# Shaping a minibinder against a Pedobacter DUF4468 protein

A tyrosine on a loop, flanked by leucines, is the most distinctive residue of this site. It belongs to our target, a DUF4468 domain-containing protein from Pedobacter, and the sequence shown may be just one domain of it. All structures and outcomes here come from computational prediction, and none has been confirmed by experiment.

Target sequence: MKKILLLILIFPFILKGQELQKLQLNYDGFSSVLDSTKKYVIIDIPNKSKADLYKKSQVYFSKLYVNPKEVMTLIDGESITLNGIDKKAVKMKVLYLNPSWDVNYTSTYEFKDNKVRISFSVNRLSTYTGDIFREKMIGDFFNKKGIVRDEKSVKTLNEYVNSVIETYYKSMIKSDDENW

Starting binder, 63 residues: DKVNLTPAQKREHLRKAYRQSSRAARAILRRYADGEIDAQEAIAELRDVDEDTAFVVRWVLNN

Predicted starting complex, target first:
């Protein structure tokens, strides 16, 4: 009896957060680590209807931006598309220099009962170090055969995108009483 | 960032850039160091073969 109740309490926690799907950068963009043919991940958020997820996500994103209307494109009750620039979001080396880079992105959040489907695209990466400008595309980290040639930058971008998704997930699993 | 580099600091930064640059970029940097081309000519040539090295060299010489 006590051992069964303990397993029940632990098991729901394991089901909720232990297997968050991740994106991985390839030469043609981000895809699921679990299935490289899918350019998205699906995040399970229990006890939330499609409408609740849409509304809660809209509130969440509106708090992230100075001008949310310039970033967000809404399909009412269905999806939220973000077109933004995350300024100085990552550090990536240029030779021995380690400048901060702006991430220009497009991401889409699509809602169903208890599920959010998320895609993320990096449109370009840019830095100013002093007055000196540099721009990169994701393809710049891969050779002509699509094999990684800048493993550290790819790792940094994977960590960045998956951190964005994880932060979103943590906000969505909070109870409504905790989101005051 | 504006960093006022002394001539000695610029030489040290250029040595670091040289060591981490491509073979084609190192050939250009040797011609610059030998006085065969000036800074503007070196940066222009670097942009065609090694944009990362061109970026770092511009940063060094602009400070």
């Amino acid at each position: 009896m006590k051992k069964i109740l303990l397993l029940i309490l632990i098991f729901p926690f394991i089901l909720k957060g232990q297997e968050l799907q991740k994106l991985q950068l390839n030469y043609d963009g981000f895809s699921s680590v679990l299935d490289s043919t899918k350019k998205y991940v699906i995040i399970d958020i229990p006890n939330k209807s499609k409408a609740d997820l849409y509304k809660k996500s809209q509130v969440y994103f509106s708090k992230l931006y100075v001008n949310p209307k310039e970033v967000m494109t809404l399909i009412d009750g269905e999806s939220i598309t973000l077109n933004g620039i995350d300024k100085k979001a990552v550090k990536m080396k240029v030779l021995y220099l380690n400048p901060s880079w702006d991430v220009n992105y497009t991401s889409t959040y699509e809602f169903k009962d208890n599920k959010v489907r998320i895609s993320f695209s990096v449109n370009r990466l840019s830095t100013y170090t002093g007055d000196i400008f540099r721009e990169k595309m994701i393809g710049d980290f891969f050779n002509k055969k699509g094999i990684v040639r800048d493993e550290k930058s790819v790792k940094t971008l994977n960590e960045y995108v998956n951190s964005v998704i994880e932060t979103y997930y943590k906000s969505m699993i909070k109870s409504d009483d905790e989101n005051w | 960032d504006k960093v006022n580099l002394t001539p000695a600091q610029k030489r040290e930064h250029l040595r670091k850039a040289y060591r981490q640059s491509s073979r084609a970029a190192r050939a250009i940097l040797r011609r610059y160091a030998d006085g065969e081309i000036d800074a503007q000519e070196a940066i222009a040539e670097l942009r065609d073969v090694d944009e990362d090295t061109a970026f770092v060299v511009r940063w060094v010489l602009n400070n």

That tyrosine is the target's Tyr96, in a loop running through Val94, Leu95 and Leu97. Beside the loop lie strands bearing Thr127, Thr129, Ile132, Phe133 and Arg134. The binder meets Tyr96 with helix 1 and lays helix 4 across both loop and strands. Below, residues numbered up to 63 are the binder's, and all higher numbers are the target's.

Each step is made on, and compared with, the template: the best design so far.

## 1. p.Asp52Met/p.Arg58Phe

The pair p.Asp52Met/p.Arg58Phe is predicted to be deleterious. On helix 4, Asp52 forms salt bridges with the target's Arg134 and Lys136, whereas Met52 merely rests against Val94 and Arg134. Phe58 extends the old contact with Ile132 to Thr129 and Gly130, and the binder's Arg47 finds a salt bridge with Asp131. Losing the charge pairing at position 52 may outweigh these gains, but the substitutions cannot be separated. The starting design remains the template.

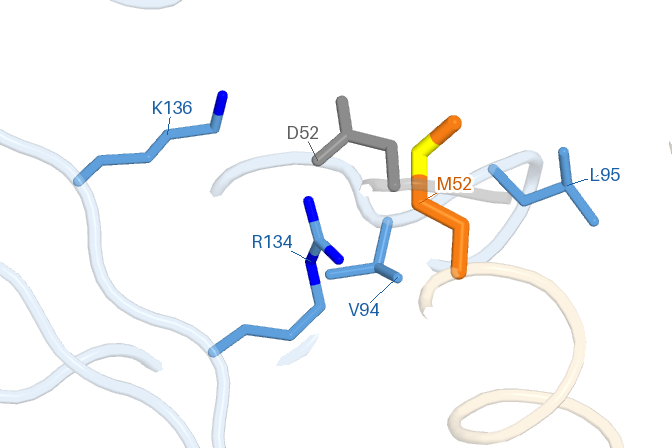
The p.Asp52Met substitution beside Val94, Leu95, Arg134 and Lys136, with the old side chain in gray, the new one in orange and target residues in blue. Here and below, any dashes link polar atoms that lie close in one sampled model; the text goes by what most predictions agree on, which may be fewer bonds.

## 2. p.Phe55Lys/p.Arg58Met

With p.Phe55Lys/p.Arg58Met, computed binding goes down sharply, and the binder can no longer be placed reliably. Phe55, in the middle of helix 4, normally sits among the target's Val94, Thr127, Thr129, Ile132, Phe133 and Arg134, while Arg58 contacts only Ile132. Lysine would bring a positive charge into a largely nonpolar patch next to an arginine. That makes it the likelier cause, although Met58 may contribute.

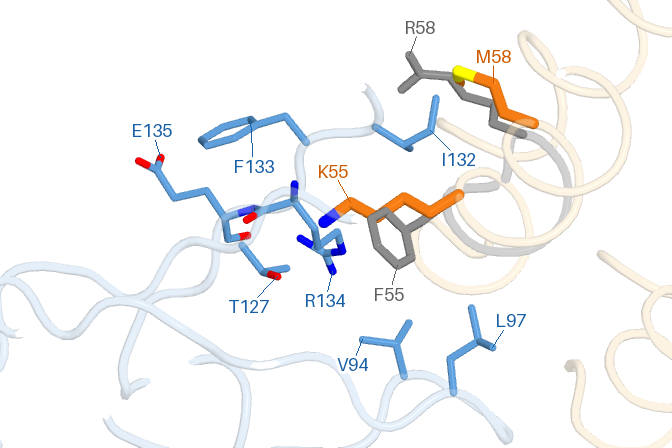
The p.Phe55Lys/p.Arg58Met variant laid onto the template's pose, near the target's Val94, Ile132, Phe133 and Arg134.

## 3. p.Val56Met

Predicted binding is greatly reduced by p.Val56Met, and no dependable complex emerges. Val56 of helix 4 nestles against the target loop from Val94 to Leu97. Methionine is also hydrophobic, but it is longer and unbranched. The position probably has room only for a compact side chain.

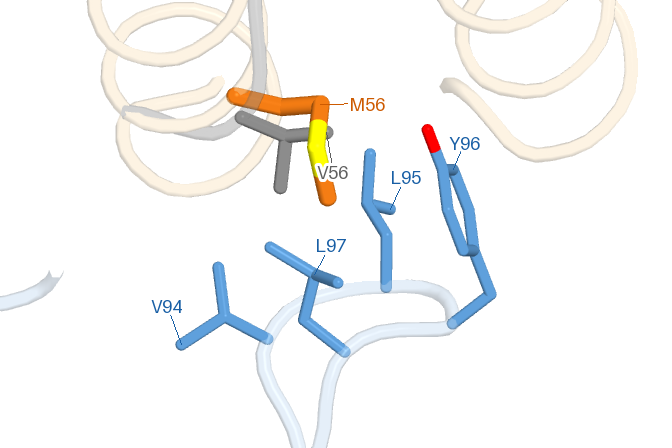
The p.Val56Met substitution at the target's Val94, Leu95, Tyr96 and Leu97.

## 4. p.Ala17Arg

The substitution p.Ala17Arg is predicted to be strongly deleterious, leaving the binder's position uncertain. Ala17 of helix 1 only grazes the target's Leu95 and Tyr96. Sparse contact need not mean spare room: alanine may be what lets the helix approach the loop, where a long, charged arginine would get in the way.

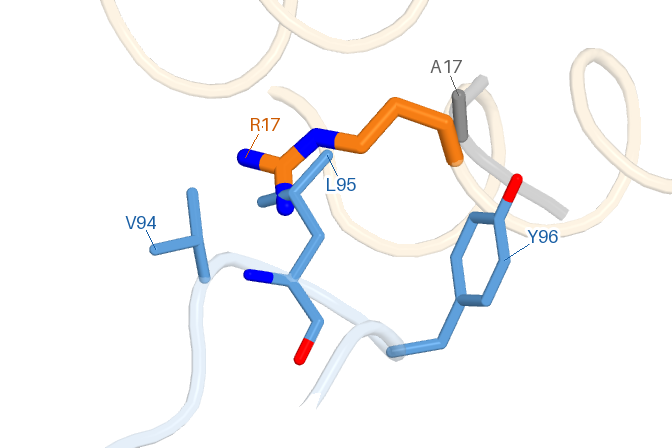
The p.Ala17Arg variant laid onto the template's pose, beside the target's Val94, Leu95 and Tyr96.

## 5. p.Phe55Tyr

Computed binding goes down with p.Phe55Tyr. The ring keeps its contacts with the target's Val94, Thr127, Ile132, Phe133 and Arg134, while packing against Thr129 gives way to a hydrogen bond. A hydroxyl must shed water to enter an enclosed site, and the new bond may not repay that cost.

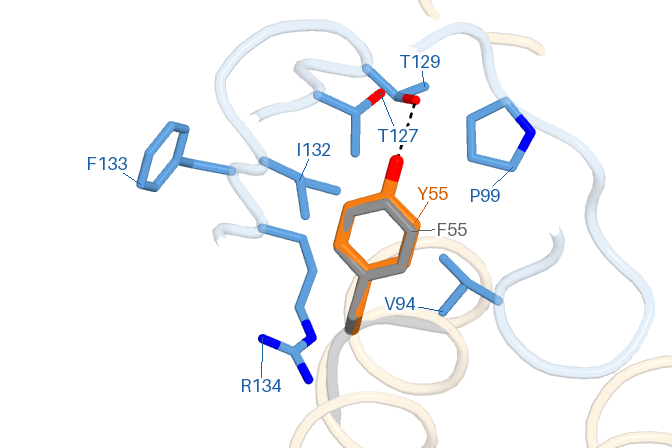
The p.Phe55Tyr substitution among target residues including Val94, Thr127, Thr129, Phe133 and Arg134.

## 6. p.His13Gln/p.Phe55Thr

For p.His13Gln/p.Phe55Thr, predicted binding is severely reduced, with no trustworthy arrangement of the chains. His13 of helix 1 normally lies against the target's Tyr96 and hydrogen-bonds to it through both backbone and side chain. Glutamine can hydrogen-bond but has no flat ring, and threonine is too small to fill the space of Phe55. Either change could be responsible, so the template stands.

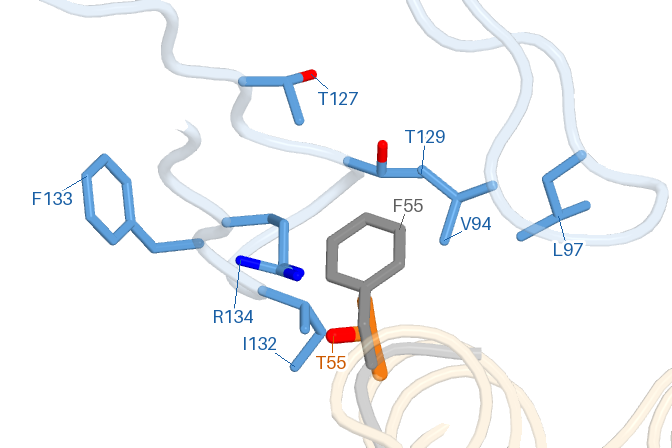
The p.Phe55Thr substitution, with the variant laid onto the template's pose, near the target's Val94, Thr127, Ile132 and Phe133.

## 7. p.Asp48Glu/p.Arg58Ala

The pair p.Asp48Glu/p.Arg58Ala is predicted to be beneficial. Position 48, on helix 3, has no lasting contact with the target before or after, and Ala58 still meets Ile132.

The differences lie elsewhere. The binder's Ile43 now reaches Ile132, Phe55 trades Ile132 for Tyr128, and Asn62 hydrogen-bonds to the backbone of Thr129. Meanwhile, Gln20 loses its hydrogen bond to the Tyr96 backbone, and Asp52 its salt bridge with Lys136. Removing the long arginine may let the binder settle differently around Ile132, though neither substitution is tested alone. Both are carried forward in the new template.

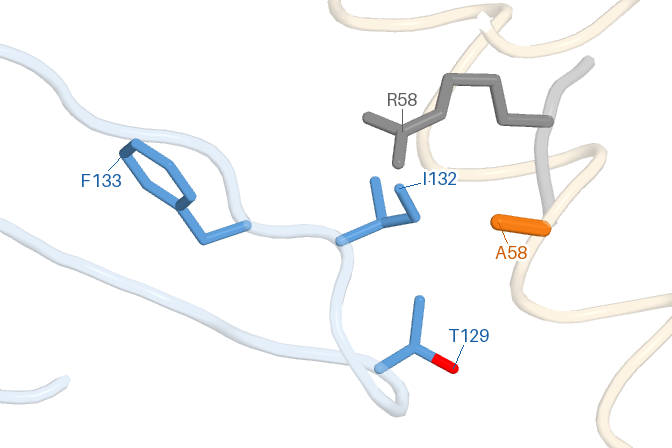
The p.Arg58Ala substitution beside the target's Thr129, Ile132 and Phe133.

## 8. p.Gln20Ile/p.Asp52Val

Computed binding goes down steeply with p.Gln20Ile/p.Asp52Val, and the model finds no convincing placement. In the template, Gln20 of helix 1 rests on the target's Leu95 and Tyr96, while Asp52 touches Val94 and Leu95 and pairs with Arg134. Valine cannot form that salt bridge, which echoes step 1. Both new residues also branch close to the backbone and may fit poorly here, so the cause stays open.

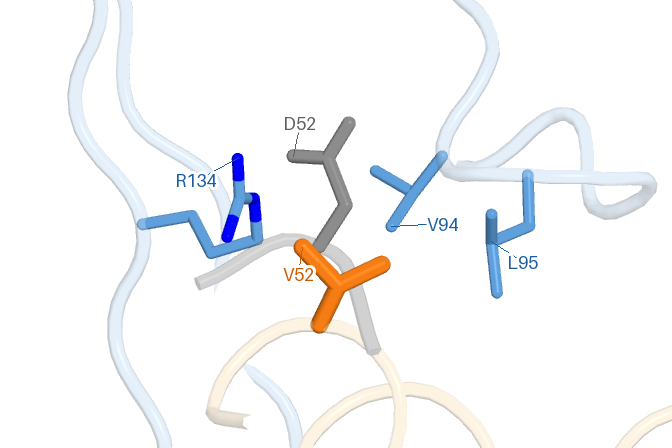
The p.Asp52Val substitution near the target's Val94, Leu95 and Arg134.

## 9. p.Gln20Ala

The substitution p.Gln20Ala is predicted to be neutral. Alanine keeps the contact with the target's Leu95 and gives up the one with Tyr96. The outer part of the glutamine therefore seems to add little, even though it lies at the interface. With nothing gained, the template keeps Gln20.

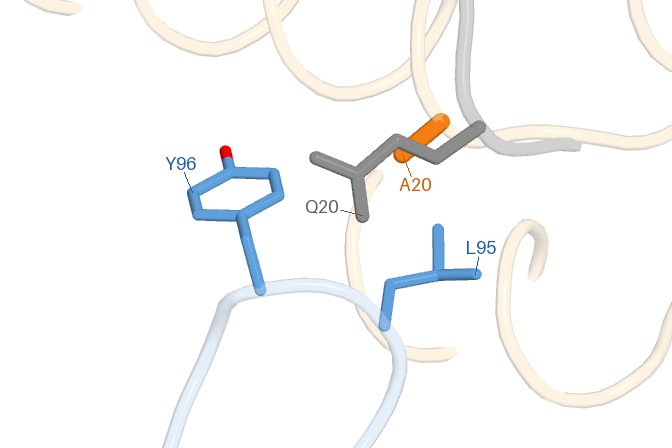
The p.Gln20Ala substitution beside the target's Leu95 and Tyr96.

## 10. p.Glu51His/p.Asn62Asp

Predicted binding is reduced by p.Glu51His/p.Asn62Asp. On helix 4, His51 still leans on the target's Arg134 but lacks the salt bridge of Glu51. Asn62 hydrogen-bonds to the backbone and side chain of Thr129, whereas Asp62, which has no amide to donate a hydrogen bond, only brushes Thr129 and Gly130. Phe55 also shifts from Phe133 to Ile132, and Val56 leaves Val94. Each substitution removes polar interactions, and either could account for the result.

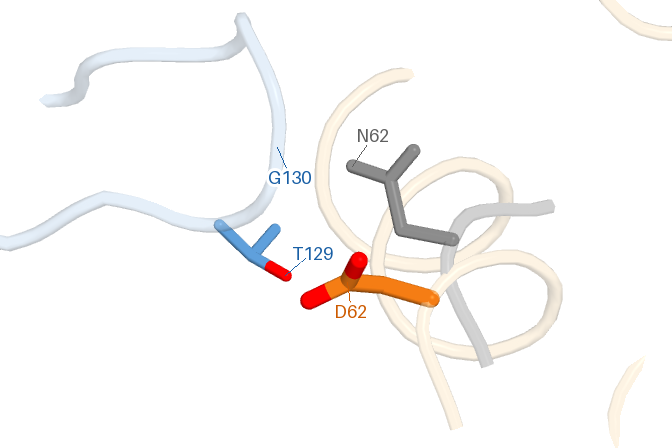
The p.Asn62Asp substitution near the target's Thr129 and Gly130.

## 11. p.Gln20Lys/p.Ala54Ile

The combination p.Gln20Lys/p.Ala54Ile is predicted to be deleterious. Lys20 touches the target's Leu95 but not Tyr96, a loss tolerated in step 9. On helix 4, Ile54 reaches Ile132, where alanine made no regular contact. At the same time, Ile43 leaves Ile132, Phe55 swaps Phe133 for Ile132, and Val56 loses Val94. The added bulk may disturb the existing fit, although the new charge at position 20 could matter too.

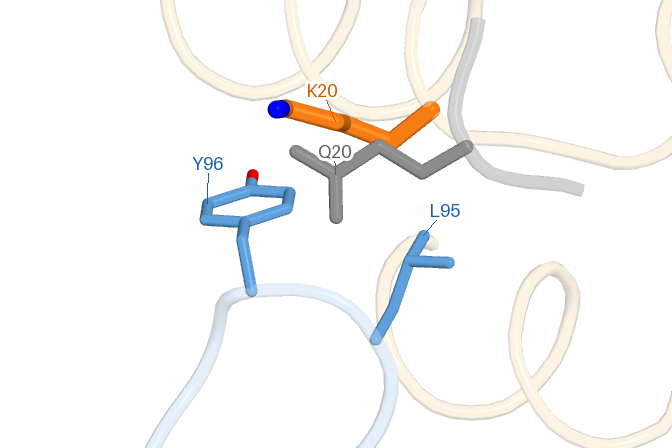
The p.Gln20Lys substitution beside the target's Leu95 and Tyr96.

## 12. p.Ala17Met/p.Trp59Phe

With p.Ala17Met/p.Trp59Phe, computed binding goes down by a wide margin. Met17 presses against the target's Tyr96, and Gln20 regains its hydrogen bond to that residue's backbone. On helix 4, Phe59 meets Leu97 and Thr129 as tryptophan does, but Asn62 stops hydrogen-bonding to Thr129. The smaller ring may cover this surface less well, or a larger residue at position 17 may displace the binder, in line with step 4.

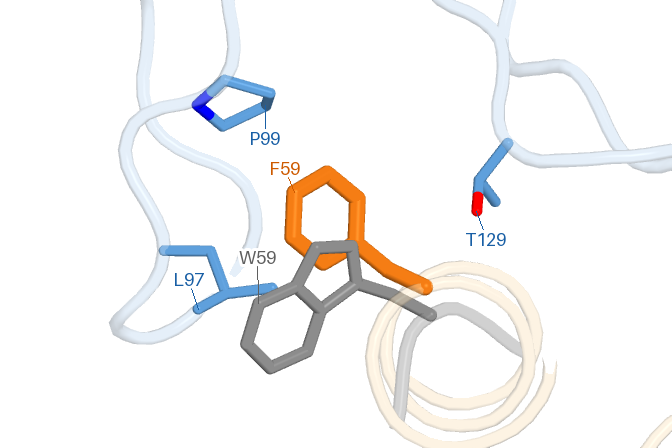
The p.Trp59Phe substitution near the target's Leu97, Pro99 and Thr129.

## 13. p.Val56Thr

Predicted binding is improved by p.Val56Thr. Threonine keeps the contacts with the target's Leu95, Tyr96 and Leu97 and drops Val94, while neighboring Phe55 now reaches Leu97. Unlike the methionine of step 3, it preserves valine's compact, branched shape, exchanging a methyl for a hydroxyl. No new hydrogen bond appears, so the gain may reflect a subtle resettling against the loop. Thr56 joins the template.

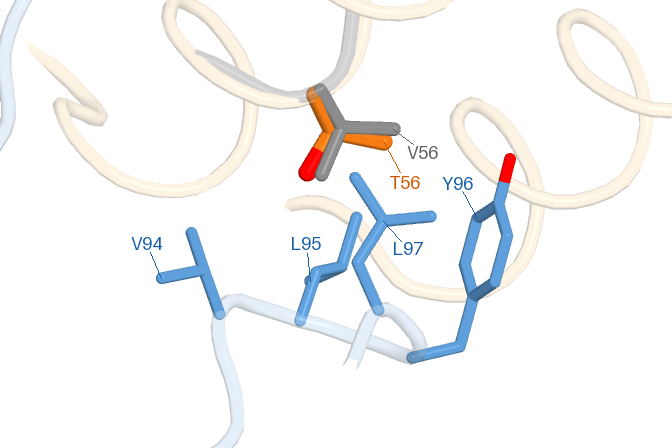
The p.Val56Thr substitution at the target's Val94, Leu95, Tyr96 and Leu97.

## 14. p.His13Gly

The substitution p.His13Gly is predicted to be deleterious. The binder's backbone still hydrogen-bonds to the target's Tyr96, but the ring contact and side-chain hydrogen bond are gone. Across the interface, Asn62 also lets go of Thr129. The histidine plausibly steadies the whole binder by holding Tyr96, and flexible glycine may loosen helix 1 as well.

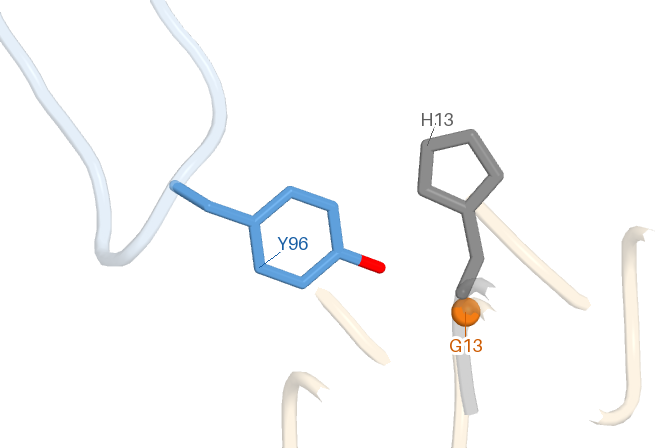
The p.His13Gly substitution beside the target's Tyr96.

## 15. p.Lys16Arg

With p.Lys16Arg, predicted binding is essentially unchanged. Both residues lie against the target's Tyr96 from helix 1. Each offers a long stem and a positive tip, which suit an aromatic ring and appear interchangeable here. The template retains Lys16.

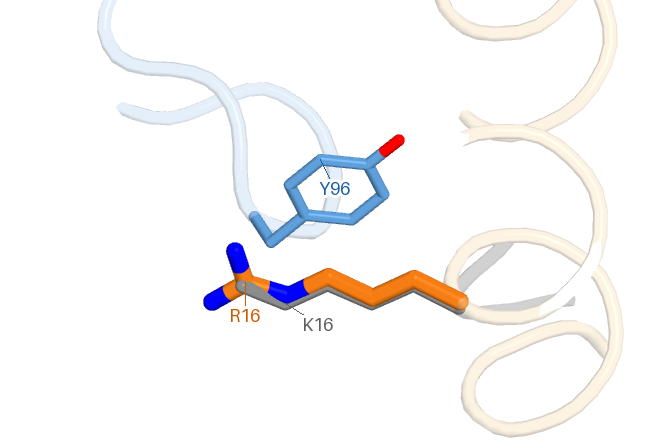
The p.Lys16Arg substitution beside the target's Tyr96.

## 16. p.Lys16Arg/p.Thr53Asp

Computed binding goes down markedly for p.Lys16Arg/p.Thr53Asp. Arg16 again rests on the target's Tyr96, and its neutral result alone points to Asp53 as the cause. This helix 4 position only skims Leu95 with either side chain, and the one contact lost is between Ile43 and Ile132. The contacts hardly explain so large an effect. A carboxylate may be costly beside the leucine, or may unsettle the binder's own fold.

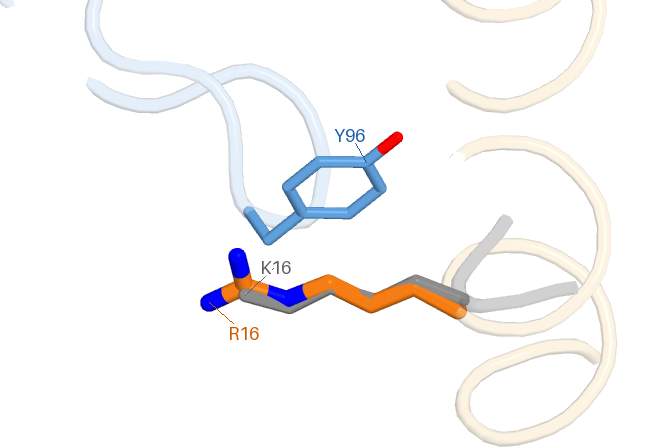
The p.Lys16Arg substitution of this pair, shown with the target's Tyr96.

## 17. p.Arg47Val

The substitution p.Arg47Val is predicted to be highly deleterious, and the complex loses any well-defined geometry. Arg47 of helix 3 makes only glancing contact with the target's Ile132 and Phe133, which does not account for the result. Arginine may support the binder's fold or contribute through its charge, while valine is less suited to a helix.

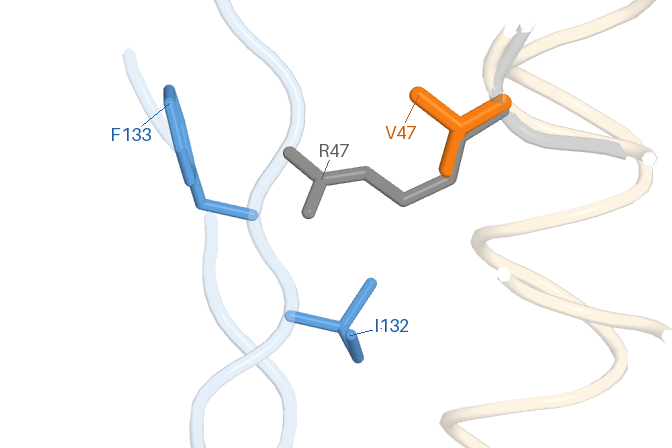
The p.Arg47Val variant laid onto the template's pose, near the target's Ile132 and Phe133.

## The resulting design

The best design overall is the template from step 13, carrying p.Asp48Glu/p.Val56Thr/p.Arg58Ala. Its predicted binding is improved over the start, and its interface is modelled with confidence.

Final sequence: DKVNLTPAQKREHLRKAYRQSSRAARAILRRYADGEIDAQEAIAELREVDEDTAFTVAWVLNN

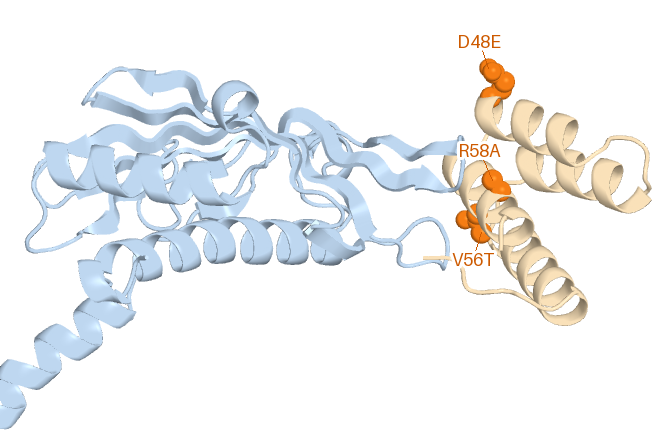
The whole final complex, with the target in pale blue, the binder in pale orange and the side chains that differ from the start as orange spheres.

## What this target wants from a binder

At the center, the predictions favor phenylalanine at binder position 55, between the target's loop and strands, where even an added hydroxyl is unfavorable. Position 56 calls for a compact, branched residue against Leu95, Tyr96 and Leu97, with threonine preferred to valine. The target's Tyr96 is best met by histidine at 13, supported by lysine or arginine at 16. Position 20 accepts glutamine or alanine.

Evidence from paired substitutions is less certain. It favors acidic residues at 51 and 52 facing Arg134, tryptophan at 59 over Leu97 and Thr129, and asparagine at 62 to hydrogen-bond with Thr129. It also favors alanine at 58 beside Ile132, tested together with glutamate at 48.

The predictions argue against long side chains at 17 and 56, aspartate at 53, and valine in place of Arg47. Positions 17, 47 and 53 make little contact with the target, yet the changes tried there carry large computed penalties, so light contact should not be read as freedom to substitute.